# Shaping a nanobody against a bacterial PilZ domain

The target is a bacterial PilZ domain-containing protein, and the sequence used may represent just one domain of it.

Target sequence: MKEERRFPRASINTQYCLIGDRGGARGKAKNISPVGVFVHTGESMHVGDRVQINVHLPQYHGSVVSRAEVVWICPKHESCGDQGVGLKWIELSRSDVFRLDNFVRHYQEA

The site combines strands bearing Glu69, Val71, Trp72, Ile73 and Lys88 with loops that supply Val35, Val47, Glu78 and an arginine-rich stretch from Glu4 to Arg9. The binder is a nanobody, whose framework supports three binding loops, CDR1, CDR2 and CDR3.

Starting binder sequence: EVQLVESGGGLVQAGGSLRLSCVASGIDFSLLFMAWYRQPPGNERDWVATIRGKHAQYADSVKGRFTVSRDNAKNTLYLQMNSLEPEDTATYYCWDIQGNIWGQGTLVTVSS

Here is the predicted structure of the unmutated complex.
């Protein structure tokens, strides 16, 4: 539930692509914040995997390209779905942190 | 304000057991989304385990040997480590994922 999070996230349904040591994946990004991004994937992923990811933001807000680490896999039969993967940004730039923070605040207030 | 304090590290022989504690102040433990990581000497920090709600996930290298648990009344996250191997030697950290807050770490040394 979004109300149980300590920090706000923007709900999105945009494309992402990523590449890492296990290969690549693509699909839909479902929420995003200055801390990380939650995505759906058809590929097997493992917590601890490190990737480079490009996440598109909706409505011409651009994209975010960053290194990231898998920190959580959605458990089977949870509302987040069997394909859900949580990623934390690794060294997200200060400008991207600011941009994502503004995006999240604007999106929720609009 | 979130503070994390790890404890319980020490020297143990291979095959032994150790329980680490992470006392988390400033977090509503019903909203817990935390992880254990470890940093072997001279190496990068590696994922060990994650707990969110009632679910826990483990790195393959520790599955079956390590167990995460919580005590909500004490605001404490535990890592029970059994069948320890020299490769488990590392500084162990707890991490508040949502707040991006790390503890100071506790050293575990496993001798052969």
């Amino acid at each position: 539930m979004k109300e149980e999070r300590r920090f706000p996230r923007a709900s999105i349904n945009t494309q992402y692509c990523l590449i890492g040591d296990r290969g690549g994946a693509r699909g839909k990004a479902k929420n995003i914040s200055p801390v990380g991004v939650f995505v759906h994937t058809g590929e097997s992923m493992h917590v601890g995997d490190r990737v480079q990811i490009n996440v598109h933001l909706p409505q011409y807000h651009g994209s975010v390209v960053s290194r990231a680490e898998v920190v959580w896999i959605c458990p089977k039969h949870e509302s987040c779905g069997d394909q859900g993967v949580g990623l934390k940004w690794i060294e997200l730039s200060r400008s991207d942190v600011f941009r994502l923070d503004n995006f999240v605040r604007h999106y929720q207030e609009a | 304000e979130v503070q994390l304090v790890e404890s319980g590290g020490g020297l143990v022989q291979a095959g032994g057991s150790l329980r680490l504690s992470c006392v988390a102040s400033g977090i509503d433990f019903s909203l817990l989304f935390m992880a254990w990581y470890r940093q072997p000497p001279g190496n990068e920090r590696d994922w060990v385990a994650t707990i969110r709600g009632k679910h826990a996930q483990y790195a393959d290298s520790v599955k079956g040997r390590f167990t995460v648990s919580r005590d909500n009344a004490k605001n404490t996250l535990y890592l029970q480590m059994n069948s320890l191997e020299p490769e488990d030697t590392a500084t162990y950290y707890c991490w508040d994922i949502q707040g991006n807050i790390w503890g100071q770490g506790t050293l575990v040394t496993v001798s052969s």

Residues are numbered sequentially along each chain, not by an antibody convention. All structures and binding effects here are computed, and none has been checked by experiment.

## 1. Asn100→Arg

With Asn100→Arg in CDR3, the design ranks far lower than the start. The asparagine only grazes target Lys88, and with arginine the model cannot place the binder reliably. A longer, positive side chain may be unwelcome beside that lysine. Asn100 stays.

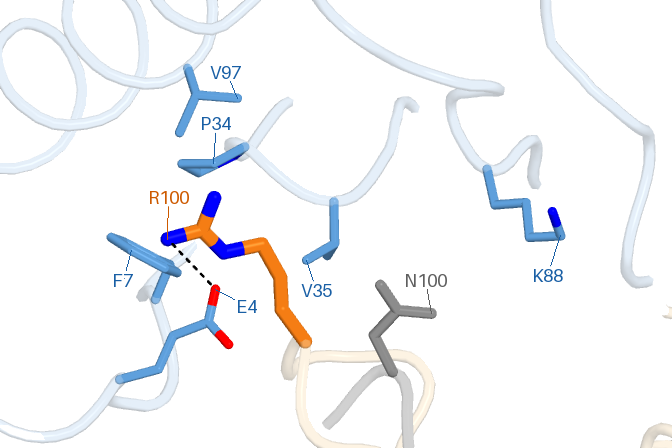
Asn100→Arg near target Val35 and Lys88, with the old side chain in gray, the new one in orange and target residues in blue. The close-ups each come from a single predicted structure, whose polar contacts are dashed; the text goes by what most predictions agree on, which may be fewer bonds.

## 2. Gly99→Leu

The CDR3 change Gly99→Leu is predicted to be severely damaging and is dropped. Glycine lightly brushes target Arg6 and Phe7, whereas the leucine design has no dependable binding arrangement. Leucine may crowd this spot or restrict the backbone.

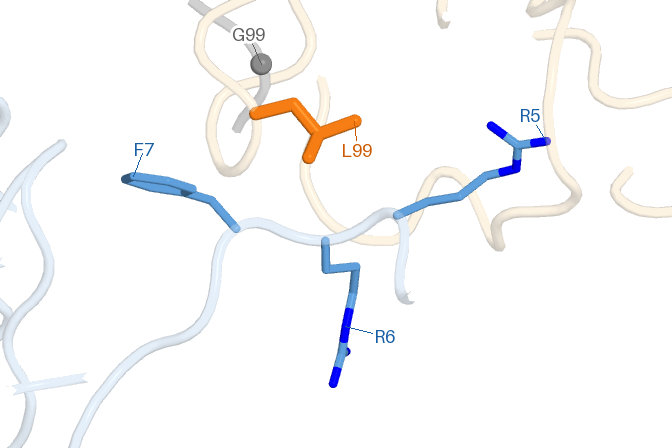
Gly99→Leu beside target Arg5, Arg6 and Phe7.

## 3. Gly99→Ser

Gly99→Ser makes binding much less likely than for the start, by the model. Glycine's faint contact with target Arg6 and Phe7 again gives way to an uncertain complex. Since small, polar serine fails as leucine does, the loop may need glycine's backbone freedom or its lack of a side chain. Gly99 is retained.

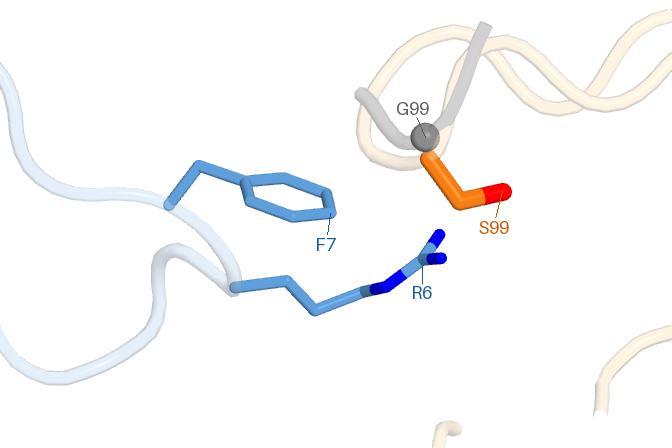
Gly99→Ser laid onto the earlier design's pose, next to target Arg6 and Phe7.

## 4. Gln98→Glu

Gln98→Glu in CDR3 is predicted to be advantageous. Glutamine skims target Arg5, Arg6, Phe7 and Val35, while glutamate settles against Phe7 and Val35. Its negative charge plausibly suits the arginine-rich surroundings.

Elsewhere, binder Leu31 meets target Arg6, and binder Ile97 gains contact with target Val71 and a backbone hydrogen bond to Lys88. The framework gives up Tyr37's packing against target Glu69 and Arg45's backbone hydrogen bond to target Arg50. This becomes the best design so far, and Glu98 is carried forward.

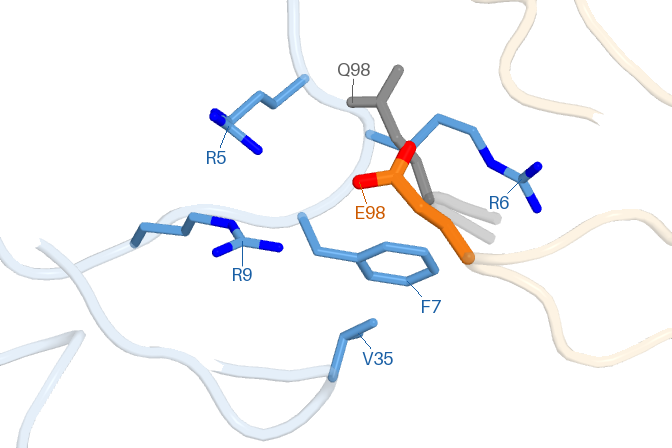
Gln98→Glu among target Arg5, Arg6, Phe7, Arg9 and Val35.

## 5. Asp96→Tyr

The design carrying Asp96→Tyr in CDR3 is expected to be a much weaker binder than the best design so far. Aspartate forms a salt bridge with target Arg6, which bulky, neutral tyrosine cannot reproduce. That loss may be why no convincing complex emerges. Asp96 remains.

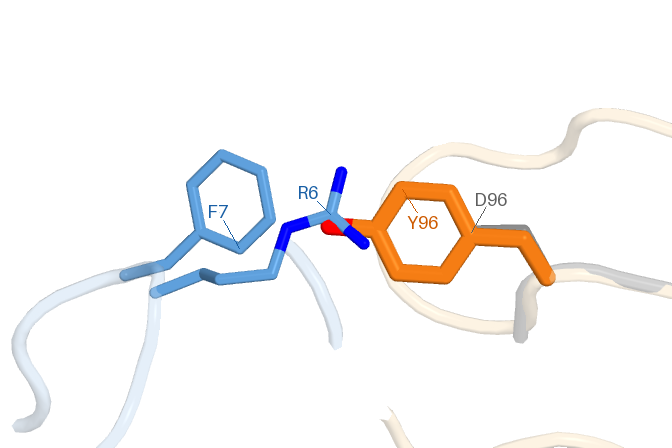
Asp96→Tyr superimposed on the earlier design's pose, with target Arg6 and Phe7.

## 6. Asn100→Gln

Asn100→Gln ranks far lower and is discarded. In the best design so far, the asparagine rests against target Lys88; glutamine lies against Val35 instead. Binder Ile97 loses its links to target Val71 and Lys88, and binder Glu98 loses target Val35. Glutamine keeps the amide but, like arginine, is longer, suggesting that reach matters here even without added charge.

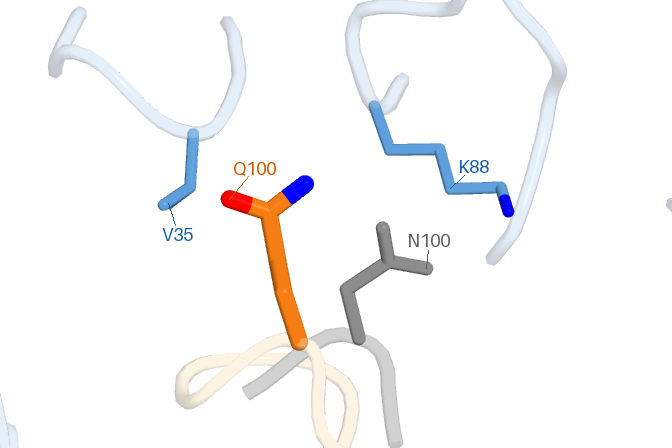
Asn100→Gln with target Val35 and Lys88.

## 7. Glu98→Trp

Glu98→Trp is predicted to be tolerated, leaving the rank about level. Tryptophan keeps glutamate's contacts with target Phe7 and Val35 and also reaches Gly36, Val71, Leu87 and Lys88. Binder Leu31 gains target Arg5, but binder Arg52 comes near the similarly charged target Arg9. Broader packing may be offset by poorer charge matching. Glu98 is kept.

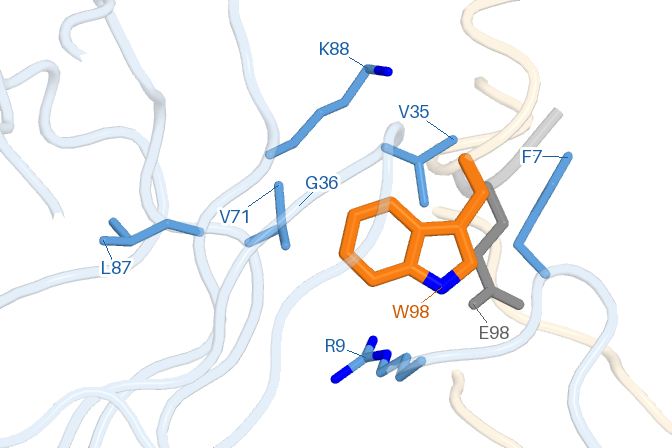
Glu98→Trp amid target residues including Phe7, Arg9, Val35, Val71 and Lys88.

## 8. Ile97→Arg

The model predicts that Ile97→Arg in CDR3 greatly destabilizes the complex. Isoleucine sits against target Val71 while its backbone hydrogen-bonds to Lys88; with arginine, the binder's position is unresolved. A long, positive side chain probably fits poorly between a hydrophobic valine and a lysine. The change is rejected.

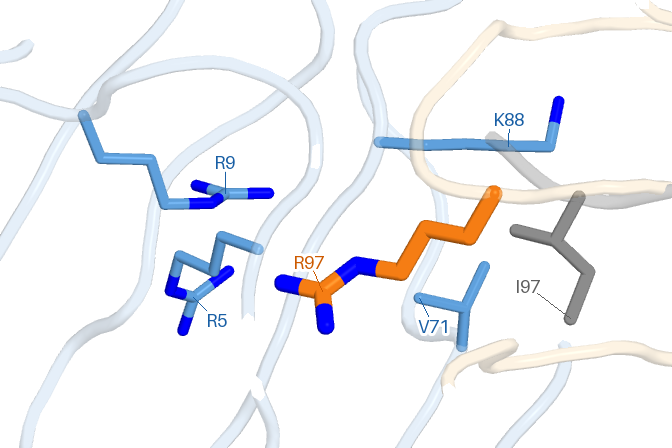
Ile97→Arg near target Arg5, Arg9, Val71 and Lys88.

## 9. Ile27→Arg

Ile27→Arg in CDR1 ranks lower than the best design so far and is not adopted. Isoleucine has only marginal contact with target Arg6, and arginine finds no lasting partner. Binder Glu98 gains a hydrogen bond to the backbone of target Arg6, but binder Leu31 separates from target Glu4 and Arg6. The added charge may disturb how CDR1 meets this basic loop.

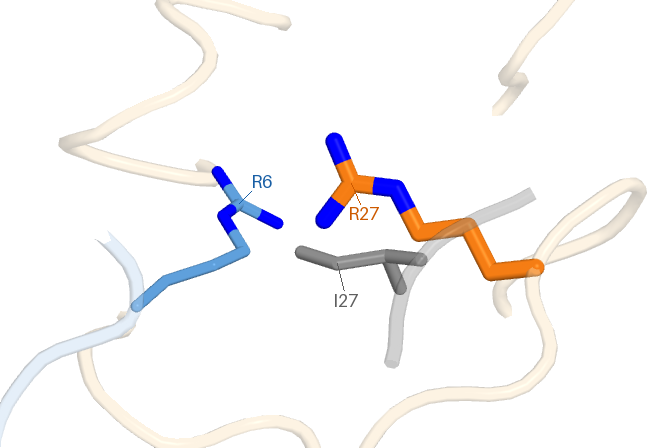
Ile27→Arg near target Arg6, with the old binder laid onto the new pose.

## 10. Arg52→Lys

A stronger binder is expected from Arg52→Lys in CDR2. Arginine lies against target Trp72 and forms a salt bridge with Glu3, but is also close to the positive Arg5. Lysine keeps the Trp72 contact and sheds both charge interactions, while binder Glu98 gains a salt bridge with target Arg9. Reduced repulsion and the new pairing may outweigh the lost bridge. The best design so far now carries Lys52 and Glu98.

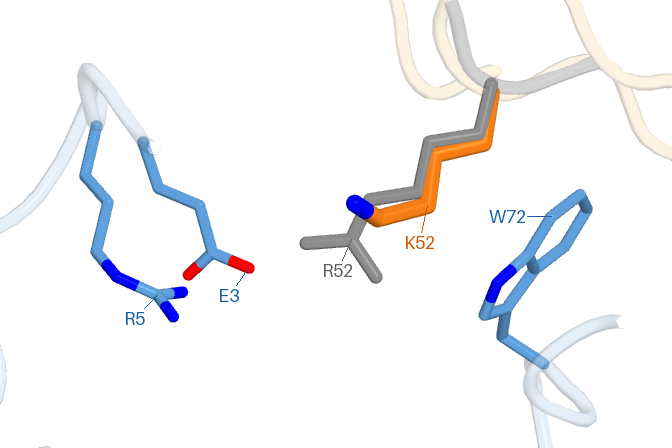
Arg52→Lys with target Glu3, Arg5 and Trp72.

## 11. Trp95→Met

Trp95→Met in CDR3 leaves the design far less likely to bind, by the model. Tryptophan spans target Val71 and Lys88, whereas methionine reaches only Lys88. Binder Phe33 loses target Val71, His55 loses its packing against target Glu78, and Ile97 loses its hydrogen bond to target Lys88.

Framework contacts with target Glu69 and Arg50 return but do not compensate. The broad, rigid ring seems to support its neighbors in a way flexible methionine cannot, and Trp95 stays.

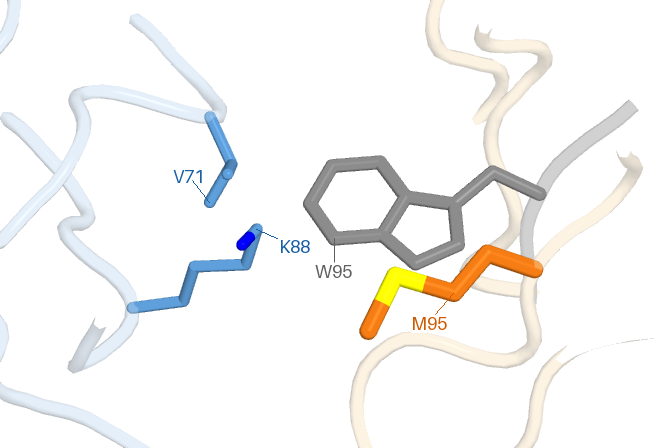
Trp95→Met beside target Val71 and Lys88.

## 12. Thr50→Pro

Thr50→Pro in CDR2 is predicted to be damaging. Threonine contacts target Trp72, and proline adds Val47. Binder Trp47 gains a hydrogen bond to that valine's backbone, and binder Ile27 meets target Arg6. However, binder Leu31 leaves target Glu4 and Arg6, and His55 no longer nestles against target Glu78. Proline's constrained backbone may shift the binder's seating, so local gains cost contacts elsewhere. Thr50 is retained.

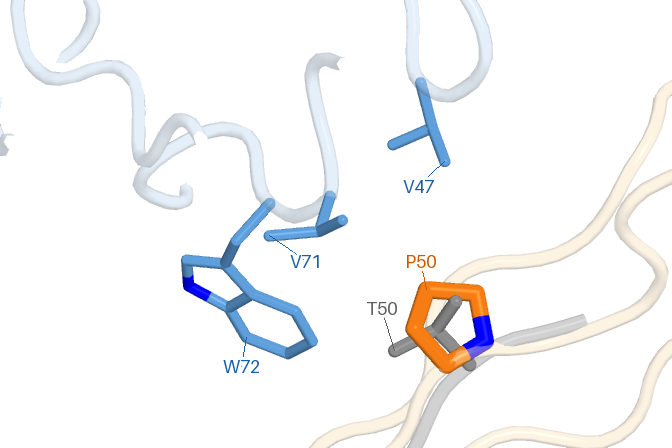
Thr50→Pro with target Val47, Val71 and Trp72.

## 13. Ile97→Val

After Ile97→Val, the design ranks far below the best design so far. Valine loses isoleucine's contact with target Val71 and the backbone hydrogen bond to Lys88, and merely brushes Val35. Binder Glu98 also parts from target Val35. Valine is just one carbon smaller, so this result and the arginine one suggest a need for a closely fitted hydrophobic side chain. Ile97 remains.

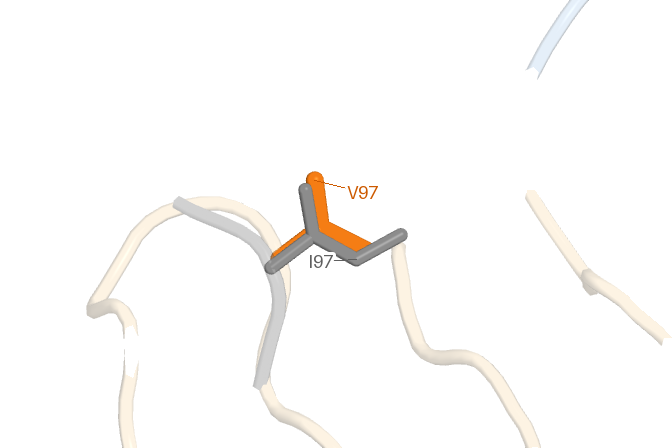
Ile97→Val, with the old binder laid onto the new pose and no target residue near enough to draw.

## 14. Ala56→Phe

Ala56→Phe in CDR2 leaves the rank essentially unchanged. Alanine scarcely reaches target Trp72, and phenylalanine makes no persistent contact, while neighboring binder Gln57 loses its packing against target Ile73. The position appears to accept bulk without profiting from it. Ala56 is kept.

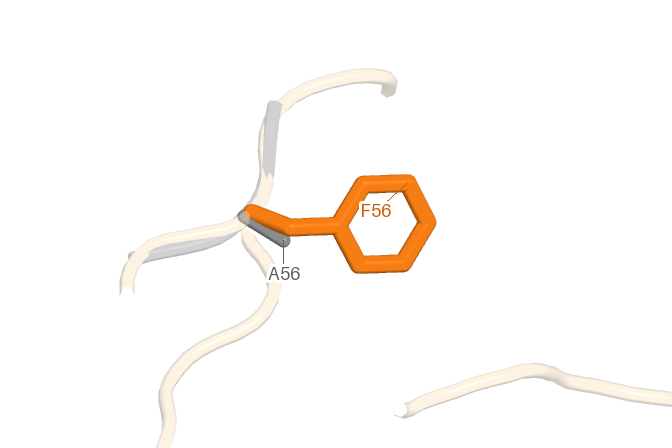
Ala56→Phe, with no target residue close enough to be shown.

## 15. Leu31→Arg

Leu31→Arg in CDR1 is expected to give a far weaker binder and is set aside. Leucine lies against target Glu4 and Arg6, but arginine keeps only Glu4. Binder Glu98 loses its salt bridge to target Arg9 and its contact with Val35, and binder Phe33 loses target Val71. Repulsion from the target's arginines may outweigh any attraction to its Glu4.

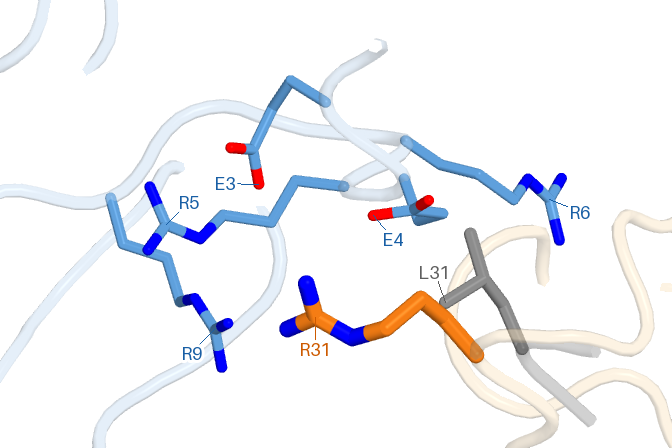
Leu31→Arg alongside target Glu3, Glu4, Arg5, Arg6 and Arg9.

## 16. Thr50→Trp

Thr50→Trp is predicted to destabilize the complex severely. Threonine fits against target Trp72, whereas the tryptophan design yields no trustworthy placement. The large ring probably lacks room, although the milder setback with proline suggests that compactness alone is insufficient. Thr50 stays.

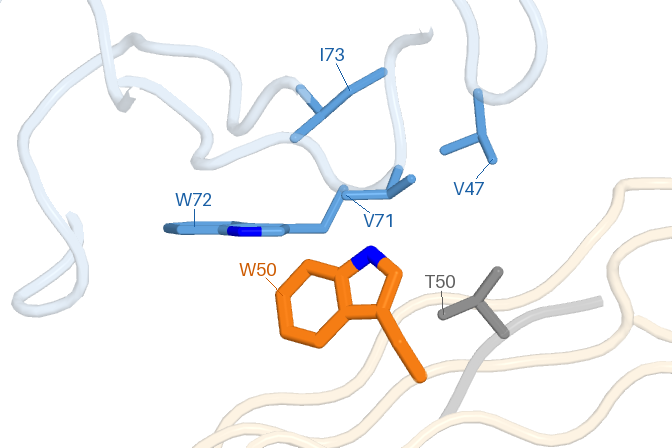
Thr50→Trp near target Val47, Val71, Trp72 and Ile73.

## What this target wants from a binder

The best design overall is design 10, which combines Gln98→Glu with Arg52→Lys. It ranks far higher than the start, and its interface is modeled with confidence.

Final binder sequence: EVQLVESGGGLVQAGGSLRLSCVASGIDFSLLFMAWYRQPPGNERDWVATIKGKHAQYADSVKGRFTVSRDNAKNTLYLQMNSLEPEDTATYYCWDIEGNIWGQGTLVTVSS

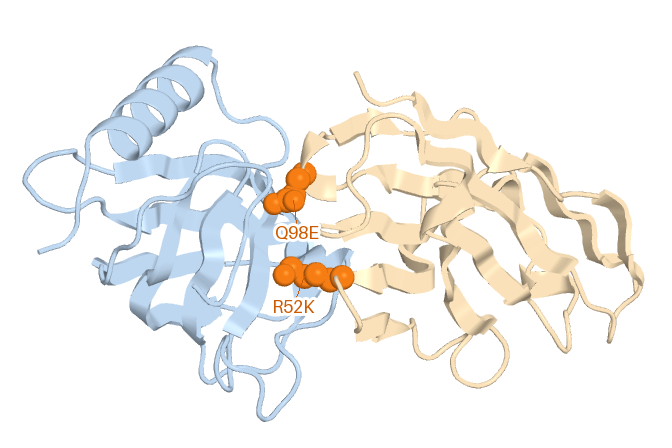
The whole final complex, with the target pale blue, the binder pale orange and the changed side chains, Lys52 and Glu98, as orange spheres.

The predictions favor acidic CDR3 residues facing the target's basic loop: binder Asp96 pairs with target Arg6, and Glu98 with target Arg9, although tryptophan is tolerated at 98 in the Arg52 background. They also favor closely fitted hydrophobic side chains, with binder Phe33, Trp95 and Ile97 around target Val71, and Leu31 against target Glu4 and Arg6. Glycine at 99 and the short amide of Asn100 appear to help CDR3 sit against target Lys88.

In CDR2, the preferred residues beside target Trp72 are compact Thr50 and Lys52. Binder His55 and Gln57 hydrogen-bond to target Glu78 and the Ile73 backbone, while framework Tyr37 and Trp47 engage target Glu69 and Val47, though no change tests these positions directly.

The predictions disfavor new arginines at binder positions 27, 31, 97 and 100, smaller side chains at 95 and 97, larger ones at 99 and 100, tyrosine in place of the acid at 96, and proline or tryptophan at 50. Extra contact alone is not enough: the model favors matching the target's charges while preserving the close fit around its Val71 and Trp72.